Biochemist: What surface does the binder cover on this target, peptide chain release factor 2 from Bacteroidota?

The target sequence, possibly a single domain, is: MDKLEKLEMMDKILREFDDLKNSQTSVLKKISKIEADNINLGVSLLEKKLPDMWSNVDSNLALVTSLEEEFQELRDKFYTDNNIKALQDEANKA

The 89-residue minibinder starts as: MTPEQRENVELFQRFLDALEKKEPGARAATVAIIDRAVEAAEDAPDPDAEADAILRRRLREAGLSQFVDPVGFVFRAVGKPSWRRYRAQ

Folding the sequences together gives this model.
């Protein structure tokens, strides 16, 4: 895989991380909605289990966020170290 | 307002309506607590996490301990910008 192809794959992976973060955030919102619905229903099982479920998803969101930040740094270093700007400029000549 | 922003604001509304139904006065007390927590956390390194810690503490102090997890989870799920949009309506 050449350097331009590697950079494009890195950028694709960063977009996939964004999608993954959005999915985890959506799960947190759904858990919160169940919490709201249980306030007046008062089912003890949900009161006991939903906080743990929320915390597990939140921990995973934090892992994804941290990994995305670290990978962004690797992508930016790869961009600079390999002079990708120059390679992109050369590839765009018609 | 984007569909996601509207969903987040409506989640706050849904939640606060449920609090008020269960405990008259809980909406007003919770709104005041969140407003003060957001203000107090404004300059923190992680303002949403700091506001969450503050609002949970103040809910316990106000005798609203049954609402600590529900309030904290909603706030952490949608964040300070969504709270500000809810308040601006």

Structural biologist: It covers a helical surface where the target's nonpolar Leu28, Ala36, Ile39, Pro51 and Trp54 lie among polar Lys29, Lys33, Glu35, Asp37 and Asn40. The binder meets it with helices 1 and 4. All structures and binding outcomes here are computed, not measured. Each round is compared with the parent sequence, meaning the best design so far.

Biochemist: What happens when the binder's Ala18 goes to Leu, in helix 1?

Structural biologist: It ranks far worse. Ala18 rests against the target's Ile39 and makes a backbone hydrogen bond to Asn40. With leucine there is no reliable predicted pose, which suggests too little room for a larger side chain.

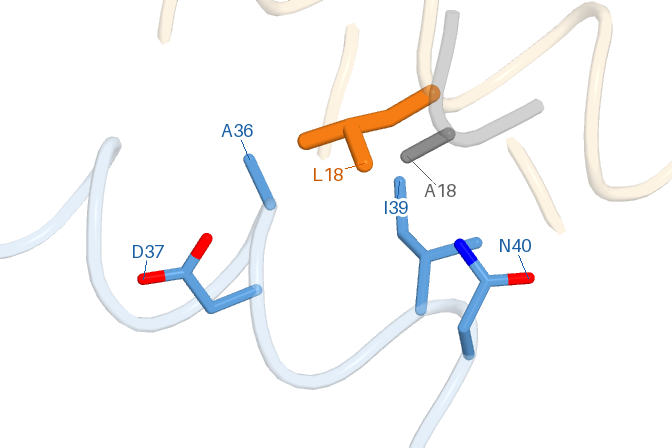
Ala18 to Leu, with the old side chain gray, the new one orange, and target residues including Ile39 and Asn40 blue. Here and below, any dashes link polar atoms that lie close in one sampled model; a bond that most other predictions lack is treated as absent in the text.

Biochemist: And Phe73 to Leu, in helix 4?

Structural biologist: That ranks lower. The phenylalanine ring lies against the target's Glu35, Pro51 and Trp54, whereas the leucine variant cannot be placed with confidence. A flat ring may suit that spot better than a branched chain.

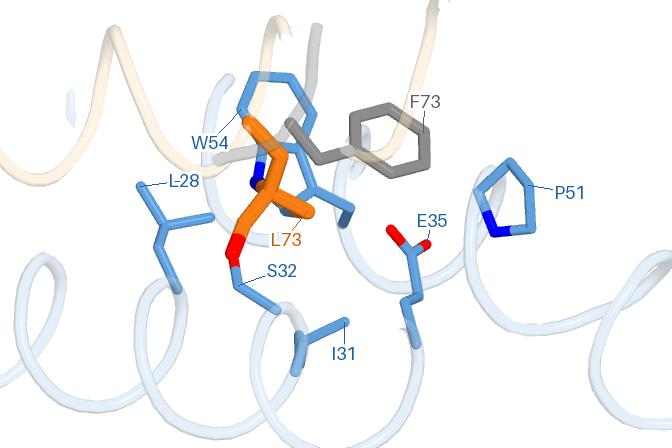
Phe73 to Leu, beside the target's Glu35, Pro51 and Trp54.

Biochemist: How does Phe15 to Glu fare, in helix 1?

Structural biologist: It underperforms in silico by a wide margin. Phe15 covers the target's Ala36 and Ile39, and with glutamate the binder's placement becomes uncertain. Burying a charge against those nonpolar residues is probably costly.

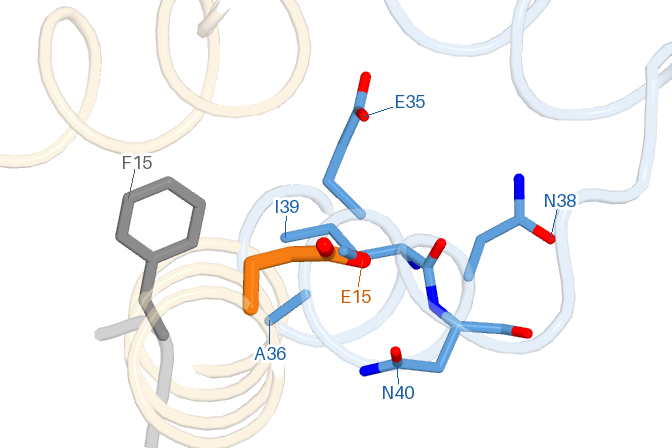
Phe15 to Glu, overlaid on the parent's pose near the target's Ala36 and Ile39.

Biochemist: What about Val78 to Trp, in helix 4?

Structural biologist: The variant ranks worse. Valine touches the target's Lys29, and tryptophan leaves no trustworthy model of the complex. Its double ring may be too bulky here.

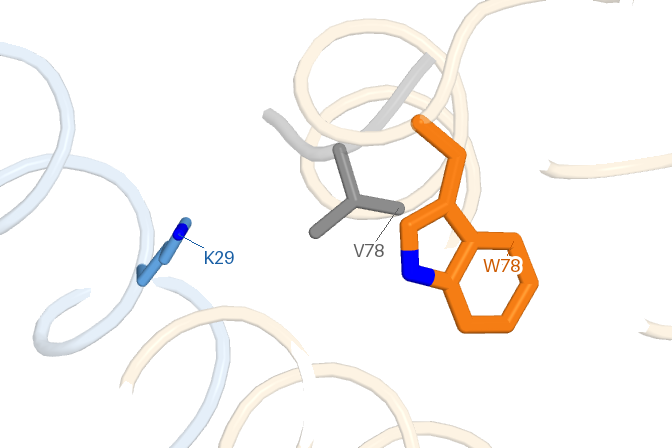
Val78 to Trp, overlaid on the parent's pose beside the target's Lys29.

Biochemist: And next door, Ala77 to Tyr?

Structural biologist: This also ranks lower. Ala77 nestles against the target's Leu28 and Lys29. The tyrosine variant has no dependable pose, so crowding is plausible but only an inference.

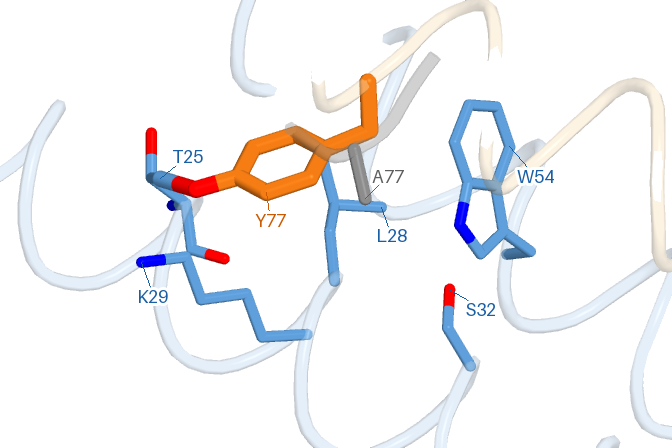
Ala77 to Tyr, with the target's Leu28, Lys29 and Trp54.

Biochemist: What does Glu4 to Gly do, early in helix 1?

Structural biologist: It underperforms the parent sequence in silico. Glu4 forms a salt bridge with the target's Lys29, and without it the predicted arrangement is doubtful. Glycine removes the charge and may also loosen the helix.

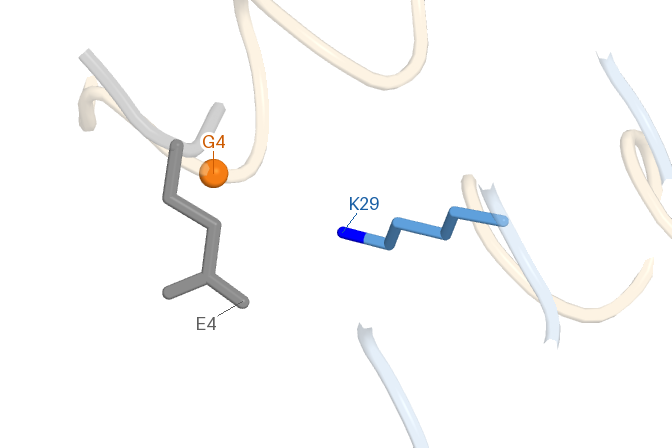
Glu4 to Gly, near the target's Lys29.

Biochemist: How about Phe73 to His?

Structural biologist: It ranks far better and becomes the parent sequence. Histidine keeps the ring's contacts with the target's Glu35, Pro51 and Trp54 and adds a hydrogen bond to Glu35. A flat but polar ring seems to satisfy both the acid and its nonpolar neighbours.

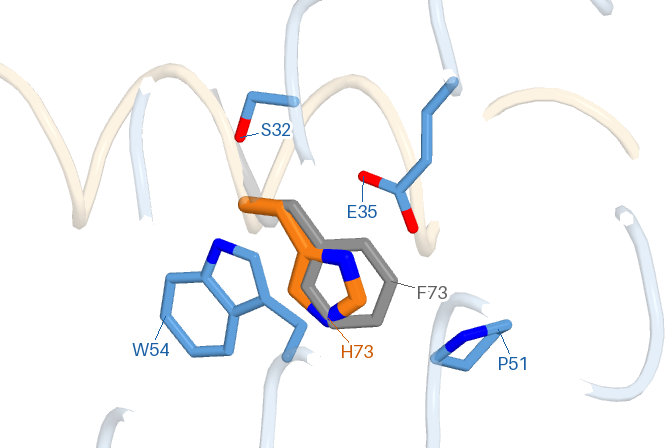
Phe73 to His, among the target's Ser32, Glu35, Pro51 and Trp54.

Biochemist: With His73 in place, what comes of Asn8 to Lys, in helix 1?

Structural biologist: That change ranks far lower. Asn8 hydrogen-bonds to the target's Lys29, while the new lysine hardly reaches it, probably because the positive charges repel. The binder's Glu7 gains a salt bridge to Lys29, among other shifts, but this evidently does not compensate.

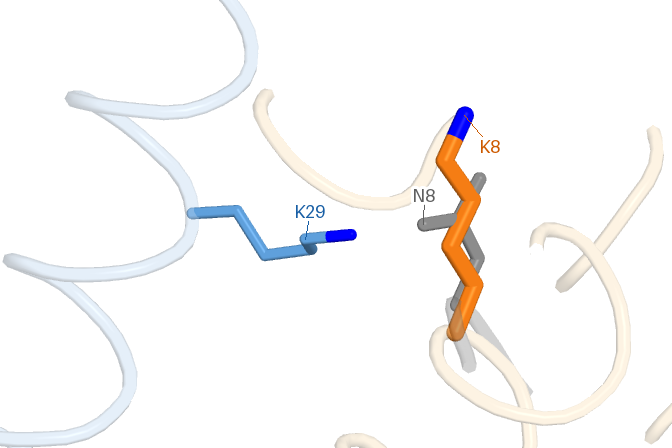
Asn8 to Lys, with the target's Lys29.

Biochemist: And His73 to Ile?

Structural biologist: Isoleucine ranks worse. It still meets the target's Glu35, Pro51 and Trp54, and adds packing and a backbone hydrogen bond to Ser32, but the hydrogen bond to Glu35 disappears. That supports a preference for the polar ring.

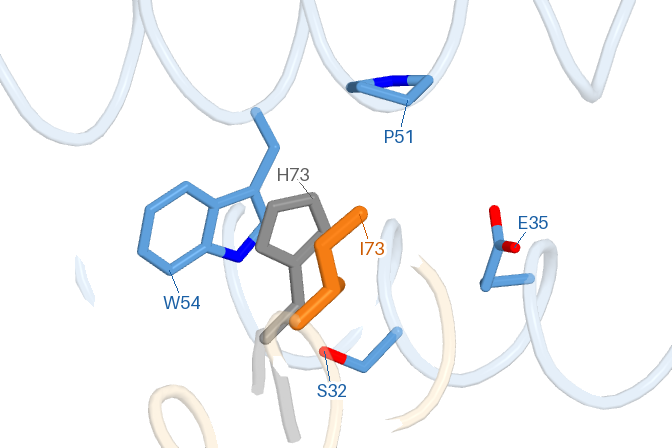
His73 to Ile, among the target's Ser32, Glu35, Pro51 and Trp54.

Biochemist: Where does Ala77 to Trp land?

Structural biologist: Far lower in the ranking. Tryptophan reaches the target's Thr25 and Trp54 as well as Leu28 and Lys29, but the binder's Leu11 and Arg14 lose packing. Taken with the tyrosine result, this suggests that a large ring here disturbs how the binder sits.

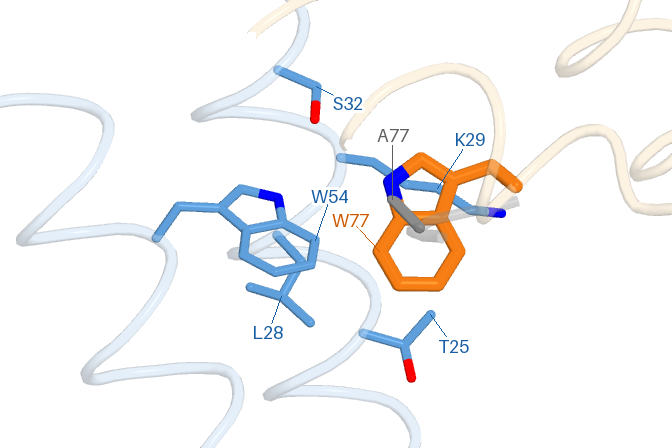
Ala77 to Trp, with the target's Thr25, Leu28, Lys29 and Trp54.

Biochemist: What about Asn8 to Glu?

Structural biologist: It ranks about the same, so Asn8 stays. Packing and a salt bridge with the target's Lys29 replace the hydrogen bond. The neutral amide apparently serves that lysine as well as an acid does.

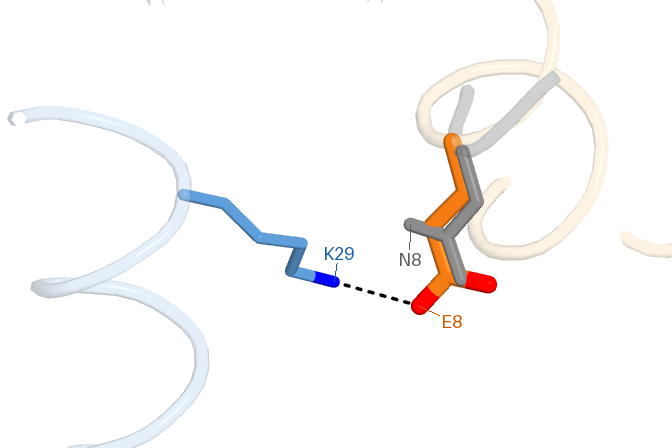
Asn8 to Glu, beside the target's Lys29.

Biochemist: And Val74 to Phe, in helix 4?

Structural biologist: The ranking is essentially unchanged, and valine remains. Valine only grazes the target's Ser32, while phenylalanine settles against it. The binder's Arg76 gains a salt bridge to the target's Asp58, but its Leu11 and Arg14 lose contacts, so gains and losses may cancel.

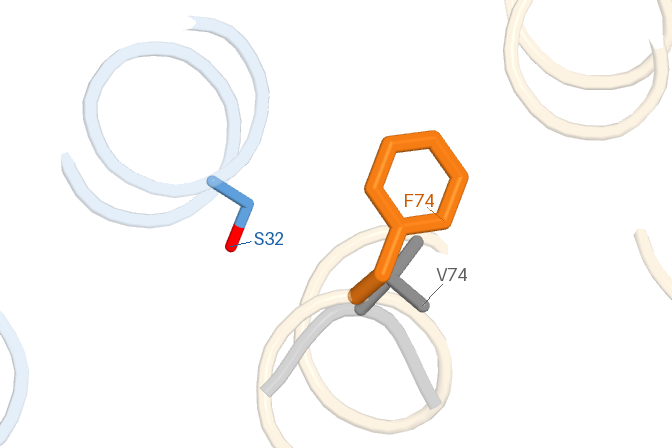
Val74 to Phe, next to the target's Ser32.

Biochemist: How does Val78 to Leu compare?

Structural biologist: It comes out about level and is not kept. Both side chains lean on the target's Lys29, with some contacts traded elsewhere. The position seems to tolerate modest growth, though not tryptophan.

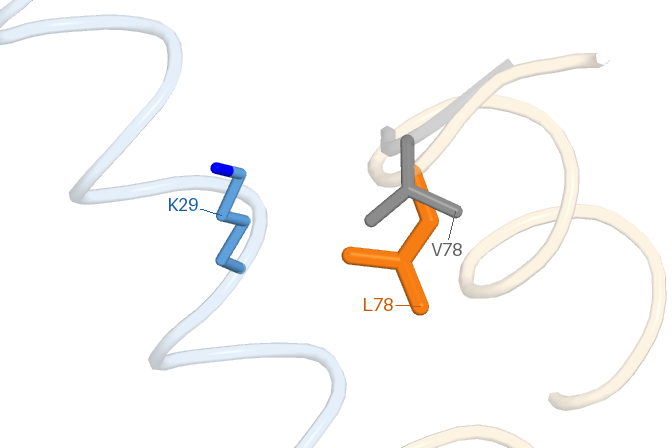
Val78 to Leu, with the target's Lys29.

Biochemist: What does the round with Arg14 to Tyr show, in helix 1?

Structural biologist: Tyrosine outperforms arginine in silico and is carried forward. Arg14 lies across the target's Lys33 and Ala36 and forms a salt bridge with Asp37. Tyrosine packs against all three and hydrogen-bonds to Asp37. It may help by engaging the acid without holding a positive charge beside Lys33.

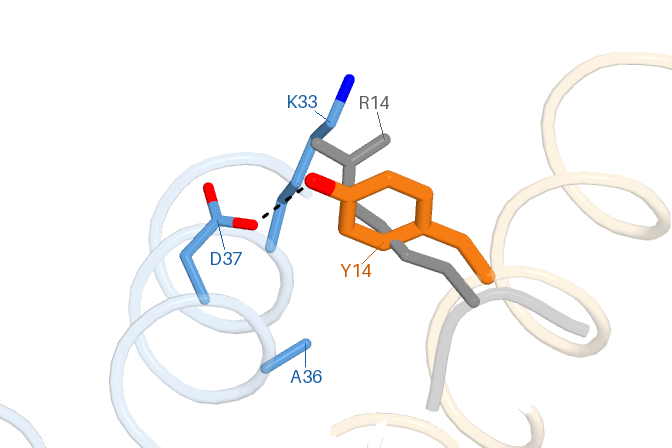
Arg14 to Tyr, facing the target's Lys33, Ala36 and Asp37.

Biochemist: On that parent sequence, what about Phe15 to Met?

Structural biologist: It ranks higher and is kept too. Methionine only brushes the target's Ala36 and Ile39, which phenylalanine covers, so its own contacts do not explain the gain. Elsewhere, the binder's Phe67 and Pro70 now reach the target's Ile39, and its Asp69 meets Pro51, while its Ala77 loses Lys29. A flexible, uncharged side chain may let helix 4 settle differently.

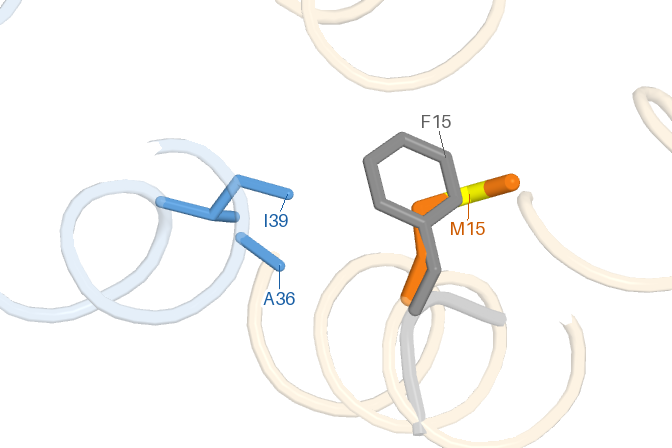
Phe15 to Met, near the target's Ala36 and Ile39.

Biochemist: And Lys21 to Arg, in helix 1?

Structural biologist: The two rank about equally, so lysine stays. Lys21 rests on the target's Asn40, which arginine scarcely contacts, suggesting that this packing contributes little.

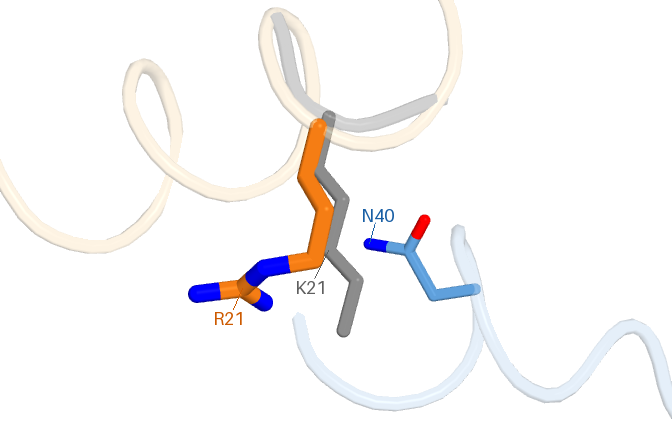
Lys21 to Arg, beside the target's Asn40.

Biochemist: What happens with Asn8 to Asp?

Structural biologist: It roughly ties with the parent sequence and is not adopted. The hydrogen bond to the target's Lys29 becomes a salt bridge, and the binder's Ala77 regains contact with that lysine. As with glutamate, the charge brings no clear advantage.

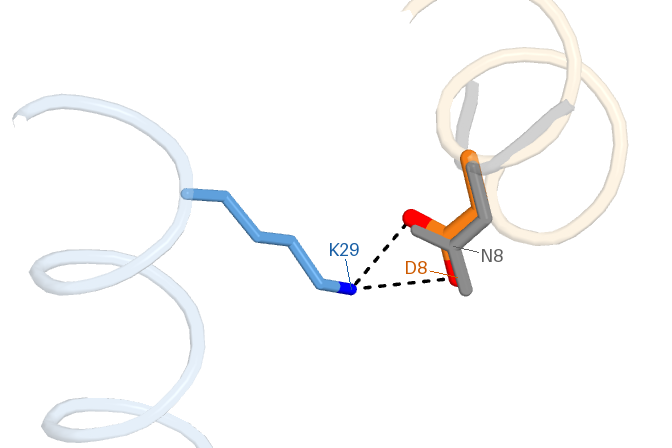
Asn8 to Asp, with the target's Lys29.

Biochemist: Which design ranks best overall?

Structural biologist: The one combining Phe73 to His, Arg14 to Tyr and Phe15 to Met. It ranks far better than the start, and its interface is predicted with confidence.

Its sequence is: MTPEQRENVELFQYMLDALEKKEPGARAATVAIIDRAVEAAEDAPDPDAEADAILRRRLREAGLSQFVDPVGHVFRAVGKPSWRRYRAQ

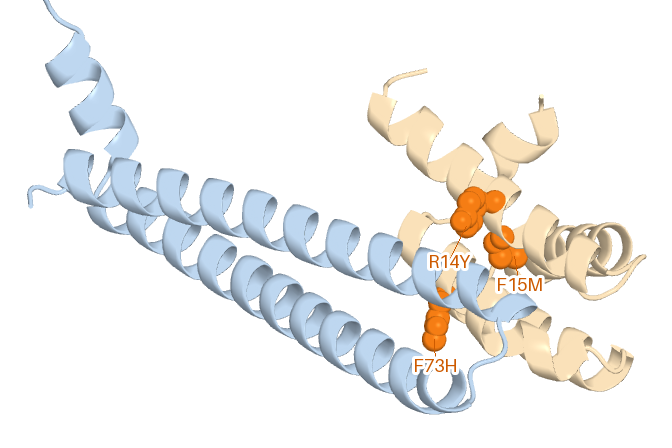
The whole final complex, with the target pale blue, the binder pale orange, and side chains that differ from the start as orange spheres.

Biochemist: So what does this target want from a binder?

Structural biologist: The predictions favor rings that both pack and hydrogen-bond to its acids: histidine at binder position 73 for the target's Glu35, beside Pro51 and Trp54, and tyrosine at 14 for Asp37. At 15 they favor methionine over phenylalanine, and strongly disfavor glutamate. Around the target's Lys29, they favor glutamate at 4, asparagine or an acid at 8, and valine or leucine at 78. Alanine is preferred at 18 and 77, against the target's Ile39 and Leu28 respectively.

The choices to avoid, by these predictions, are bulk at 18 or 77, tryptophan at 78, lysine at 8, glycine at 4, and leucine or isoleucine at 73. Extra contacts alone do not ensure better predicted binding.